# Reading a minibinder's interface with a DUF4252 protein

Methionine marks this site on a DUF4252 domain-containing protein from Gammaproteobacteria, recurring in its strands, loops and helical surface.

Target: MKQPAILISSVVLLTSAQAIAQSAEEAATACSEAARLIAEDDLSGALDEAKWCVESLQQLRQNATLTVFPDAVEGYTGGEIDNQSAMGMTIIQRTYSSDGKHVSVSLTTGMAGGGLAALAQLGMGMGGGGGKKIRVQKRTVLDMSDAGGESQYMVQLKSGGMLTISSNDLQADQLLPFVRNFPIAELDEALQP

Starting minibinder: SPNLSPEERREARFMYLAVKNFRPLLRAYLRAHGPEGEAGRMVQEALEFGARYERELAAEEAA

This is the structural model for those sequences.
Amino acid sequence: MKQPAILISSVVLLTSAQAIAQSAEEAATACSEAARLIAEDDLSGALDEAKWCVESLQQLRQNATLTVFPDAVEGYTGGEIDNQSAMGMTIIQRTYSSDGKHVSVSLTTGMAGGGLAALAQLGMGMGGGGGKKIRVQKRTVLDMSDAGGESQYMVQLKSGGMLTISSNDLQADQLLPFVRNFPIAELDEALQP
Amino acid sequence: SPNLSPEERREARFMYLAVKNFRPLLRAYLRAHGPEGEAGRMVQEALEFGARYERELAAEEAA
């Protein structure tokens, strides 16, 4: 029986789409089981399954967010996704590269009502310190690029997060096609409840 | 800093990434509201932390 080698190869080749499909089935099963146990008056068991339901849904949302960072944008190839959380915030970052030039995409979420993020939102509301506004995918994007320095576009997402697209290697006008073709709206929609 | 634990290094790096992502907007806050008060001090401290982190990173690369 040659099944073990085939199974190992299949597991190694699983894609993010297949992992999301498995998570969706797990979430649906856990949530349905909680409801069934409520109907049976097993409230302790129902609570356990409800906690698993919530955890499964949270994992499904996180996996969906990571899949929205495409493997390539405007001829730039994405590297490893860096996903870090601390102090109630999450930062997801991917660097895209082509011919020694780099574009960094960074998503910051969490703690939207307080701390440093709240102060940054106040700065954005004051016109971003003179940054130029453009419309991309029905979102307002601020060009906050430094002349002779880092080119940077910043997006306040409808979900409450912030997306930053930046490069030390491209001028702002060279970076703009990347910004226009990054799936900003799809990412933002994946973050909404 | 070379004297930080691995956990402290990860937290410092995380704070740096957050500051870097917000930097243009934090500067816009100071232009609009000034450096006074608790909020102004927080913004100034965040910007100073980011600048210090970048100086330390550049010094490590030069060595």

Every structure here is computed, as is every verdict on whether binding rises, falls or holds steady. Each mutant is made from the working design, the best so far, and compared with it. All changes are in the 63-residue binder, and residues numbered above 63 are the target's.

## Mutant 1

Val19 grazes Leu116, while Phe22 lies against Thr108, Leu116, Ala117, Ala120 and Met162. Is Val19→His/Phe22→Asn predicted to hurt or help binding?

It hurts badly, and no reliable complex emerges. Polar side chains probably suit this greasy patch poorly.

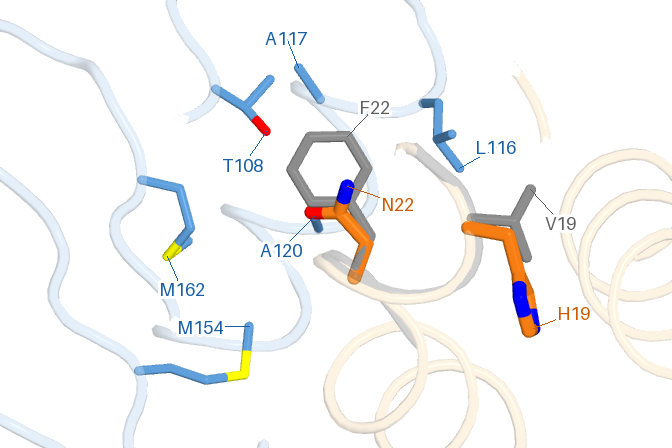
Val19→His/Phe22→Asn near target Thr108, Leu116 and Met162, with old side chains gray, new ones orange and target residues blue. Throughout, dashed lines are the polar contacts of just the one model drawn; some don't hold up in repeat predictions, and the text doesn't count them.

## Mutant 2

Met15 touches Met87, and Leu25 meets Ala120, Met124 and Met154. Does the modelled Met15→Tyr/Leu25→Met mutant hold on more tightly?

Seemingly not; its grip stays similar, so the working design stands. Tyr15 adds Leu116 and Met25 adds Met144. Flexible, nonpolar methionine appears a fair substitute for leucine.

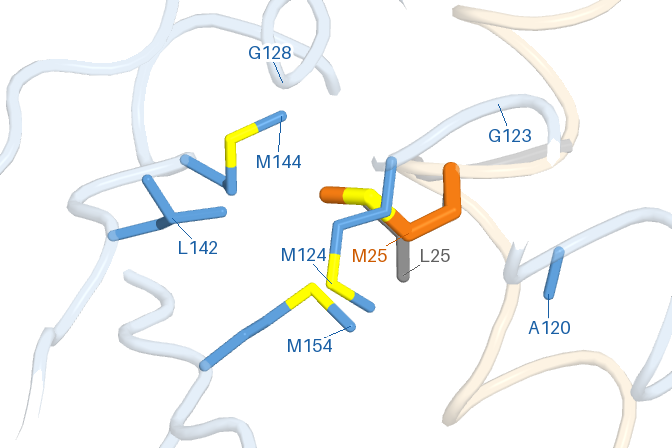
Leu25→Met beside target Ala120, Met124, Met144 and Met154.

## Mutant 3

Ala18 hardly reaches Met89 and Ile91, while Leu26 rests on Leu116, Leu119 and Ala120. Is Ala18→Phe/Leu26→Phe a predicted improvement?

Yes, and it becomes the working design. Phe18 spans Met89, Thr108, Leu116 and Ala117, plausibly filling space that alanine leaves empty. Phe26 keeps Leu116 and Ala120, though its share of the gain is unknown.

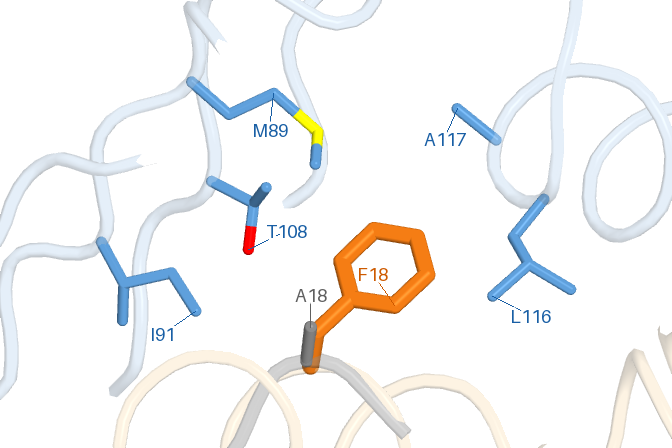
Ala18→Phe among target Met89, Thr108, Leu116 and Ala117.

## Mutant 4

Asn21 has a backbone hydrogen bond with Gln152, and Leu25 touches Ala120, Met124 and Met154. Does Asn21→Glu/Leu25→Trp bring stronger predicted binding?

No, it weakens sharply. Yet Glu21 hydrogen-bonds to Ser106, Thr108 and Thr164, and Trp25 reaches Leu142 and Met162. Burying a charge or accommodating the large ring may cost more than these contacts repay.

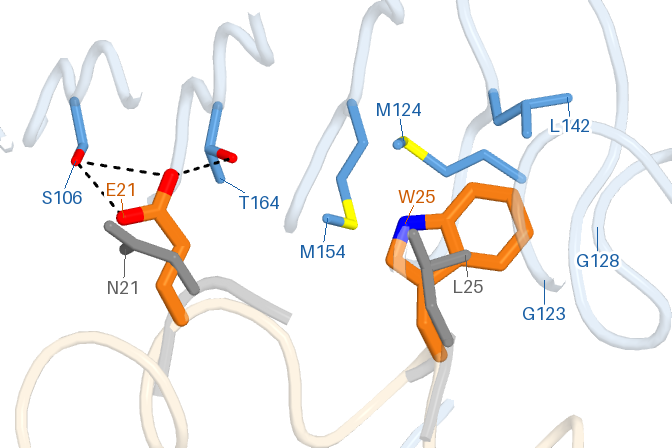
Asn21→Glu/Leu25→Trp near target Ser106, Leu142, Met154 and Thr164.

## Mutant 5

Arg13 forms a salt bridge with Asp82, and Phe14 covers the stretch from Gln84 to Ile91. Should Arg13→Tyr/Phe14→Met help or hurt modelled binding?

Neither, and the working design stays. Tyr13 hydrogen-bonds to Asp82 and touches Gln84, while Met14 retains most of the ring's partners. Each seems an adequate stand-in.

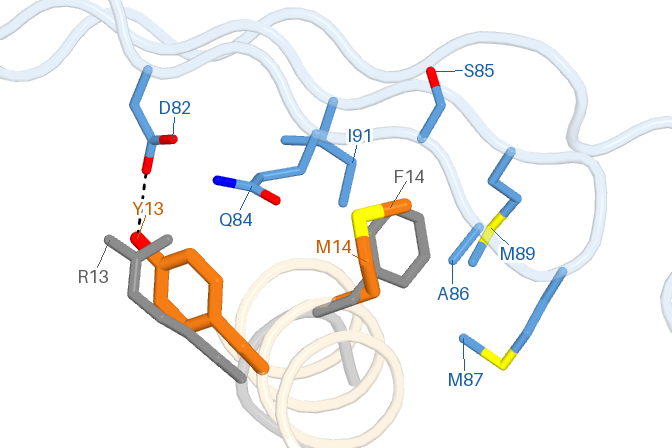
Arg13→Tyr/Phe14→Met against target Asp82, Gln84, Met89 and Ile91.

## Mutant 6

Glu11 brushes Ala86, Arg13 pairs with Asp82, Phe14 covers the strand and Ala39 touches Leu119. Is Glu11→Leu/Arg13→Lys/Phe14→Lys/Ala39→Met expected to grip harder?

Apparently not; its grip is far looser, with no dependable binding arrangement. Lys14 is a suspect, bringing charge to a largely nonpolar contact.

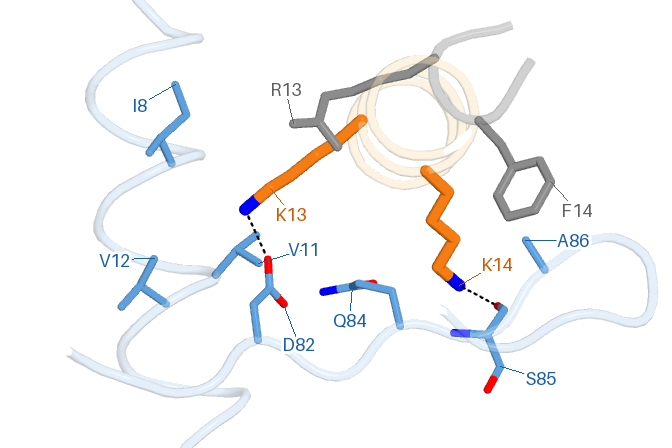
Arg13→Lys/Phe14→Lys with target Asp82, Gln84, Ser85 and Ala86.

## Mutant 7

Phe22 contacts Thr108, Met111, Ala120 and Met162, while Ala28 skims Gly123, Gly127 and Gly128. Does Phe22→Tyr/Ala28→Pro improve on the working design's predicted binding?

No, it is a step backward. Tyr22 trades Met111 for Met124, and Pro28 makes no lasting contact. The hydroxyl may be awkward to bury, and proline may disturb the helix.

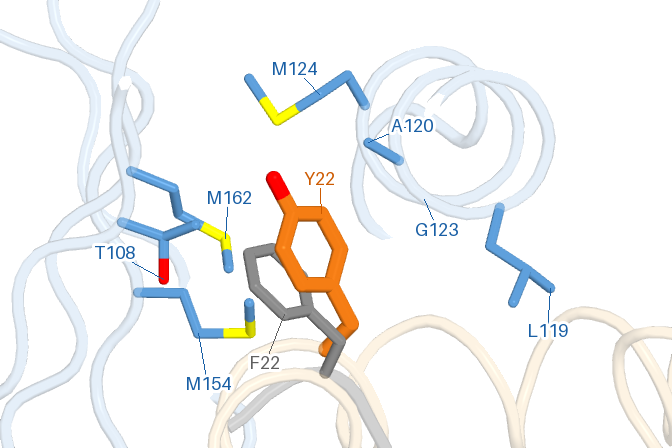
Phe22→Tyr among target Thr108, Ala120, Met124 and Met162.

## Mutant 8

Phe14 spreads from Gln84 to Ile91, and Ala32 just reaches Met126. Does computed binding strengthen with Phe14→Val/Ala32→Glu?

Yes, and both changes carry forward. Val14 gives up Thr90 and Ile91, and Glu32 has no steady partner. However, Leu17 now meets Ile91, Glu11 meets Met87 and Asn21 hydrogen-bonds to Thr108. Perhaps the smaller valine lets its neighbors settle in.

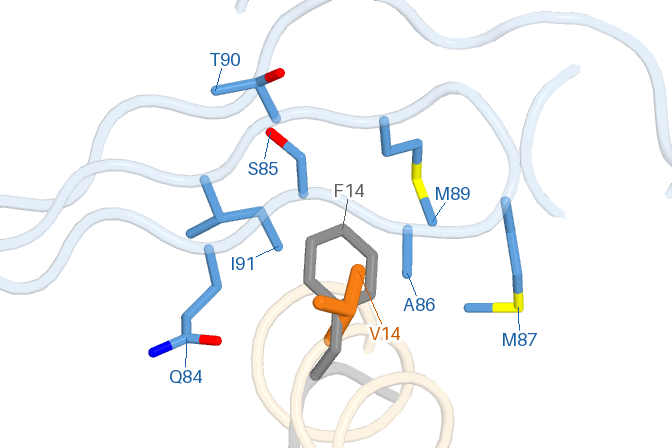
Phe14→Val over target Gln84, Ala86, Met87 and Met89.

## Mutant 9

Arg10 grazes Gln84 through Ala86, and Glu32 lacks a partner. On the second helix, Val43 touches Leu119 and Ala39 barely does. Does Arg10→Gln/Glu32→Met/Ala39→Leu/Val43→Phe hurt or help predicted binding?

It helps, giving a new working design. Gln10 hydrogen-bonds to Gln84 and the Ser85 backbone. Met32 meets Met126 and Phe43 meets Leu122, while Leu39 makes no steady contact. Polar pairing at one end and nonpolar cover at the other may both contribute.

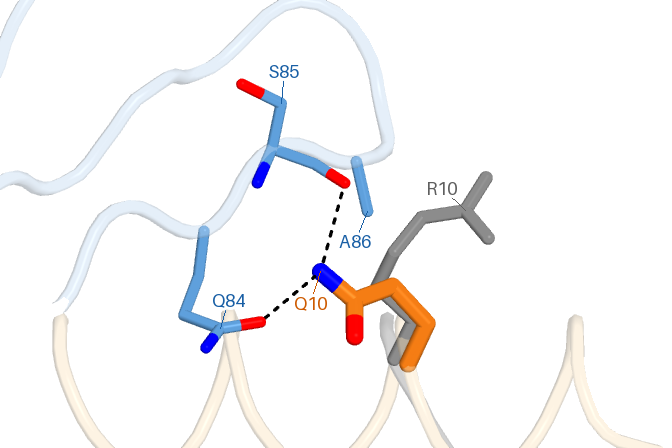
Arg10→Gln beside target Gln84, Ser85 and Ala86.

## Mutant 10

Gln10 bonds to Gln84 and Ser85, and Phe18 now touches Met89, Met111 and Leu119. Met32 rests on Met126, while Met42 has no steady partner. Does Gln10→Arg/Phe18→Ala/Met32→Ala/Met42→Arg hold tighter in the model?

Seemingly not; its grip loosens and the binder shifts. Arg10 keeps only Ser85, Ala18 keeps only Met89, Ala32 loses Met126 and Arg42 finds no partner. Lost nonpolar packing is a likely cause.

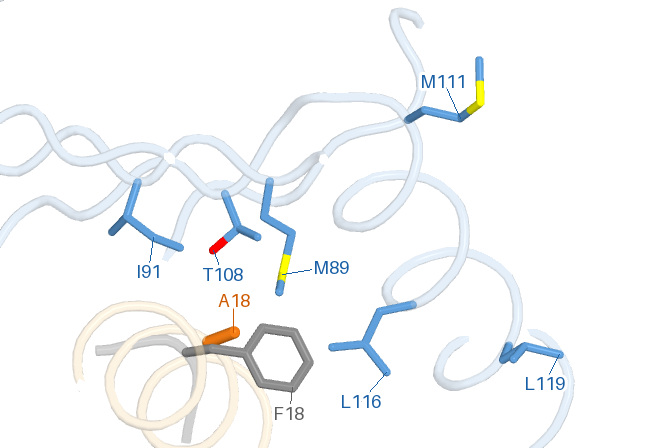
Phe18→Ala near target Met89, Met111 and Leu119.

## Mutant 11

Glu11 touches Met87, Leu17 lies on Gln84 and Ile91, Arg31 brushes Asp146 and Phe43 meets Leu122. Is Glu11→Tyr/Leu17→Asp/Arg31→His/Phe43→Tyr a predicted advance?

No, it is a large step back. Tyr11 adds Ala86, but His31 and Tyr43 lose touch. Asp17 hydrogen-bonds to Gln93 yet sits close to Asp82, where like charges probably repel.

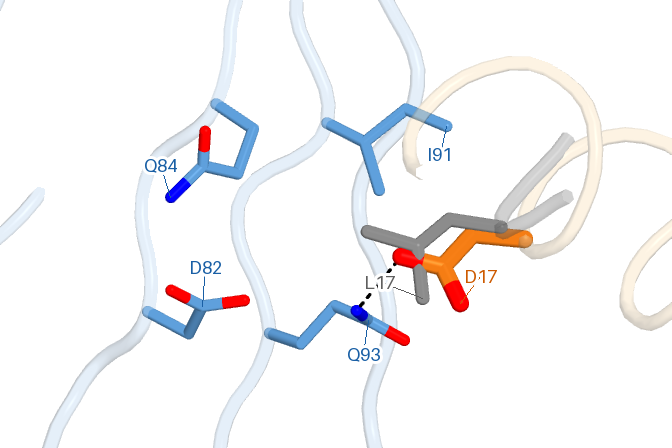
Leu17→Asp near target Asp82, Ile91 and Gln93.

## Mutant 12

Glu11 touches Met87, Arg13 pairs with Asp82, and Phe18 meets Met89, Met111 and Leu119. Leu25 nestles among Leu119, Leu122, Met126, Met144 and Met154. Does Glu11→Asp/Arg13→His/Phe18→Leu/Leu25→Gln yield stronger computed binding?

No, it weakens greatly, leaving no trustworthy complex. A polar amide in Leu25's oily pocket is one plausible cause among several.

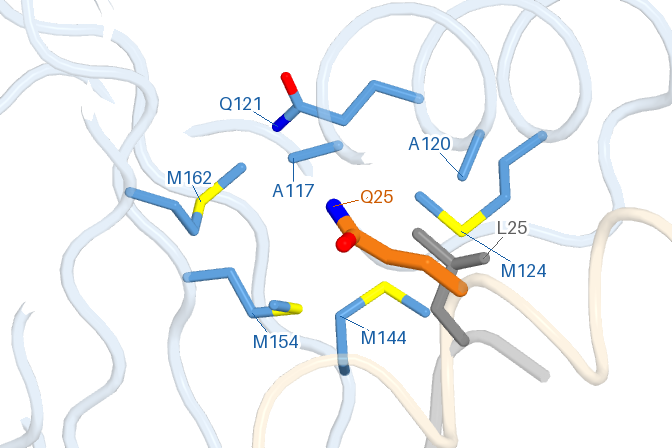
Leu25→Gln with target Ala120, Met144, Met154 and Met162.

## Mutant 13

Glu11 and Val14 share Met87, with Val14 also covering Gln84 through Ala86. Phe18 reaches Met89, Met111 and Leu119, and Met32 touches Met126. Is Glu11→Asn/Val14→Thr/Phe18→Tyr/Met32→Gly predicted to help or hurt?

It hurts severely. Asn11 keeps Met87, but Thr14 loses Gln84 and Ser85, Tyr18 loses Met111 and Leu119, and Gly32 loses Met126. Added hydroxyls and a helix-loosening glycine may all undermine packing.

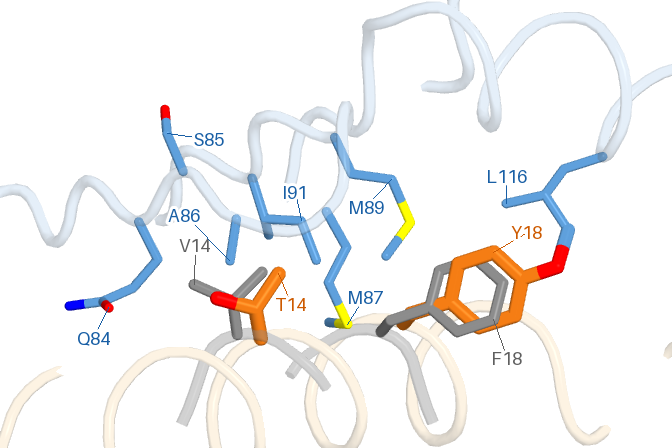
Val14→Thr/Phe18→Tyr near target Ala86, Met87, Met89 and Leu116.

## Mutant 14

Glu7 has no steady target contact, while Leu25 fills its leucine and methionine pocket. Is Glu7→Leu/Leu25→Tyr expected to cling more tightly?

Evidently not; its grip slackens. Leu7 also lacks a partner, which points toward Tyr25. The ring reaches Leu142 and Met162 but abandons Leu119, Leu122 and Met126, suggesting a poorer fit.

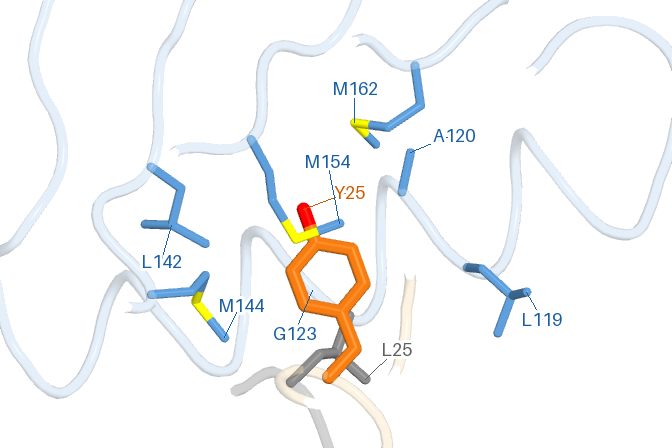
Leu25→Tyr among target Leu142, Met144, Met154 and Met162.

## Mutant 15

Phe22 now sits against Leu116, Leu119, Met154 and Met162, and Arg27 grazes Asp146. Is Phe22→Tyr/Arg27→Lys an improvement in modelled binding?

No, it falls back. Tyr22 touches only Thr108 and Met162, Lys27 has no steady contact, and Leu25 loses Leu119 and Met126. As in mutant 7, the hydroxyl seems unwelcome.

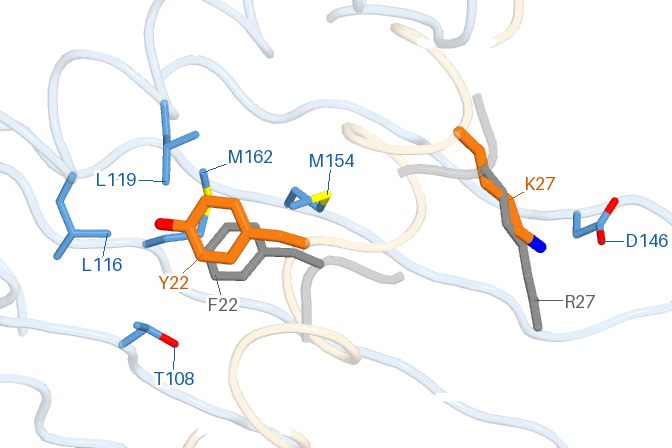
Phe22→Tyr/Arg27→Lys near target Thr108, Asp146 and Met162.

## Mutant 16

Gln10 bonds to Gln84 and Ser85, Glu11 touches Met87, and Phe22 and Leu25 share Leu119 and Met154. Does Gln10→Asn/Glu11→Phe/Phe22→Ile/Leu25→Ile strengthen predicted binding?

No, it drops steeply. Phe11 keeps Met87, but the shorter Asn10 misses Gln84. Ile22 loses Leu116 and Met154, and Ile25 loses Leu119 and Met144. Isoleucine is nonpolar too, so shape probably matters.

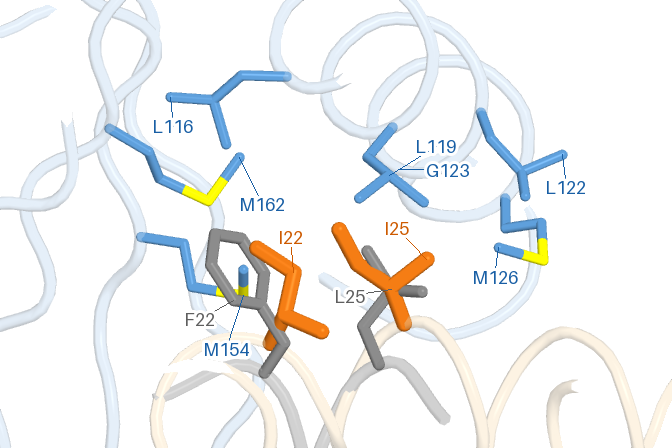
Phe22→Ile/Leu25→Ile among target Leu119, Leu122, Met154 and Met162.

## Mutant 17

Leu17 rests on Gln84 and Ile91, while Ala28 skims Met126 and Met144. Does Leu17→Tyr/Ala28→Ile hurt or help computed binding?

It hurts. Tyr17 keeps both partners and adds Gln93, and Ile28 settles on Met126. These contacts leave the decline unexplained.

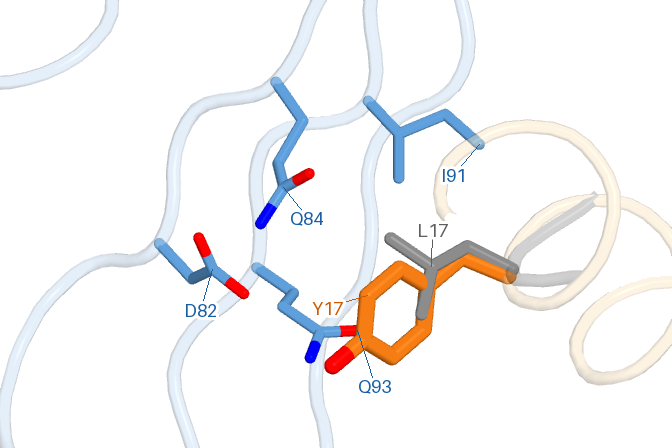
Leu17→Tyr beside target Gln84, Ile91 and Gln93.

## Mutant 18

Phe18 links Met89, Met111 and Leu119, and Leu25 links Leu119, Leu122 and Met126 to Met144 and Met154. Does Phe18→Ala/Leu25→Phe have a firmer predicted hold?

Seemingly not; it weakens. Ala18 retains only Met89, while Phe25 keeps Met154 and turns toward Ala120 and Gly123. Extra bulk at 25 apparently cannot replace the ring at 18.

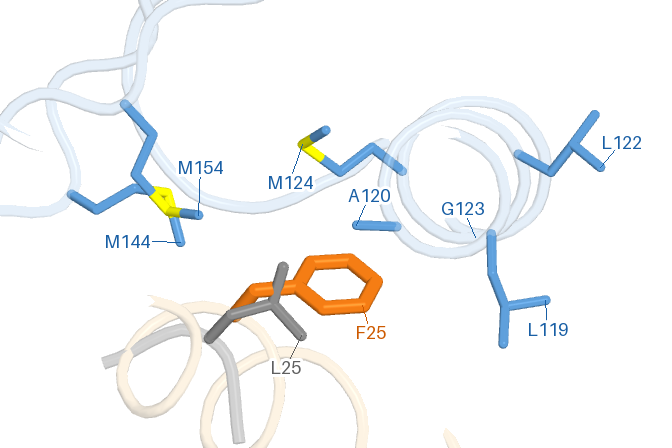
Leu25→Phe near target Ala120, Gly123 and Met154.

## What the target wants

The best design is mutant 9, which also carries the changes from mutants 3 and 8. It is predicted to bind far better than the start, with a confidently modelled interface.

Final design: SPNLSPEERQEARVMYLFVKNFRPLFRAYLRMHGPEGELGRMFQEALEFGARYERELAAEEAA

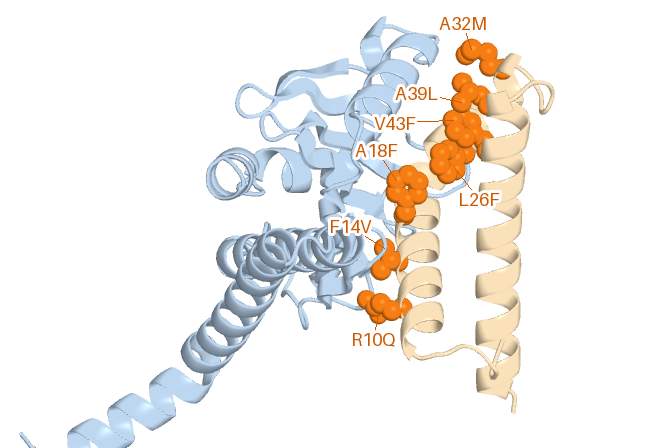
The final complex, with the target pale blue, the binder pale orange and side chains that differ from the start as orange spheres.

The predictions favor a nonpolar core on the binder's first helix, though changes always come in groups, leaving individual roles inferred. Phenylalanine suits 18 and 22, against Met89, Met111, Leu116, Leu119, Met154 and Met162. Leucine suits the pocket at 25, where methionine also appears tolerable. Tyr29, Met32 and Phe43 extend the cover over Leu122 and Met126.

Along the strands, the models favor compact valine at 14 and leucine at 17. Polar side chains belong where they have partners: Gln10 with Gln84 and Ser85, Arg13 with Asp82, and Asn21 with Ser106 and Thr108.

The predictions discourage polar groups, even tyrosine's hydroxyl, at 14, 18, 22 and 25, along with acids at 17 or 21. They also disfavor shrinking Phe18 or Phe22, or placing rings or isoleucine at 25. Extra contacts alone do not assure better predicted binding.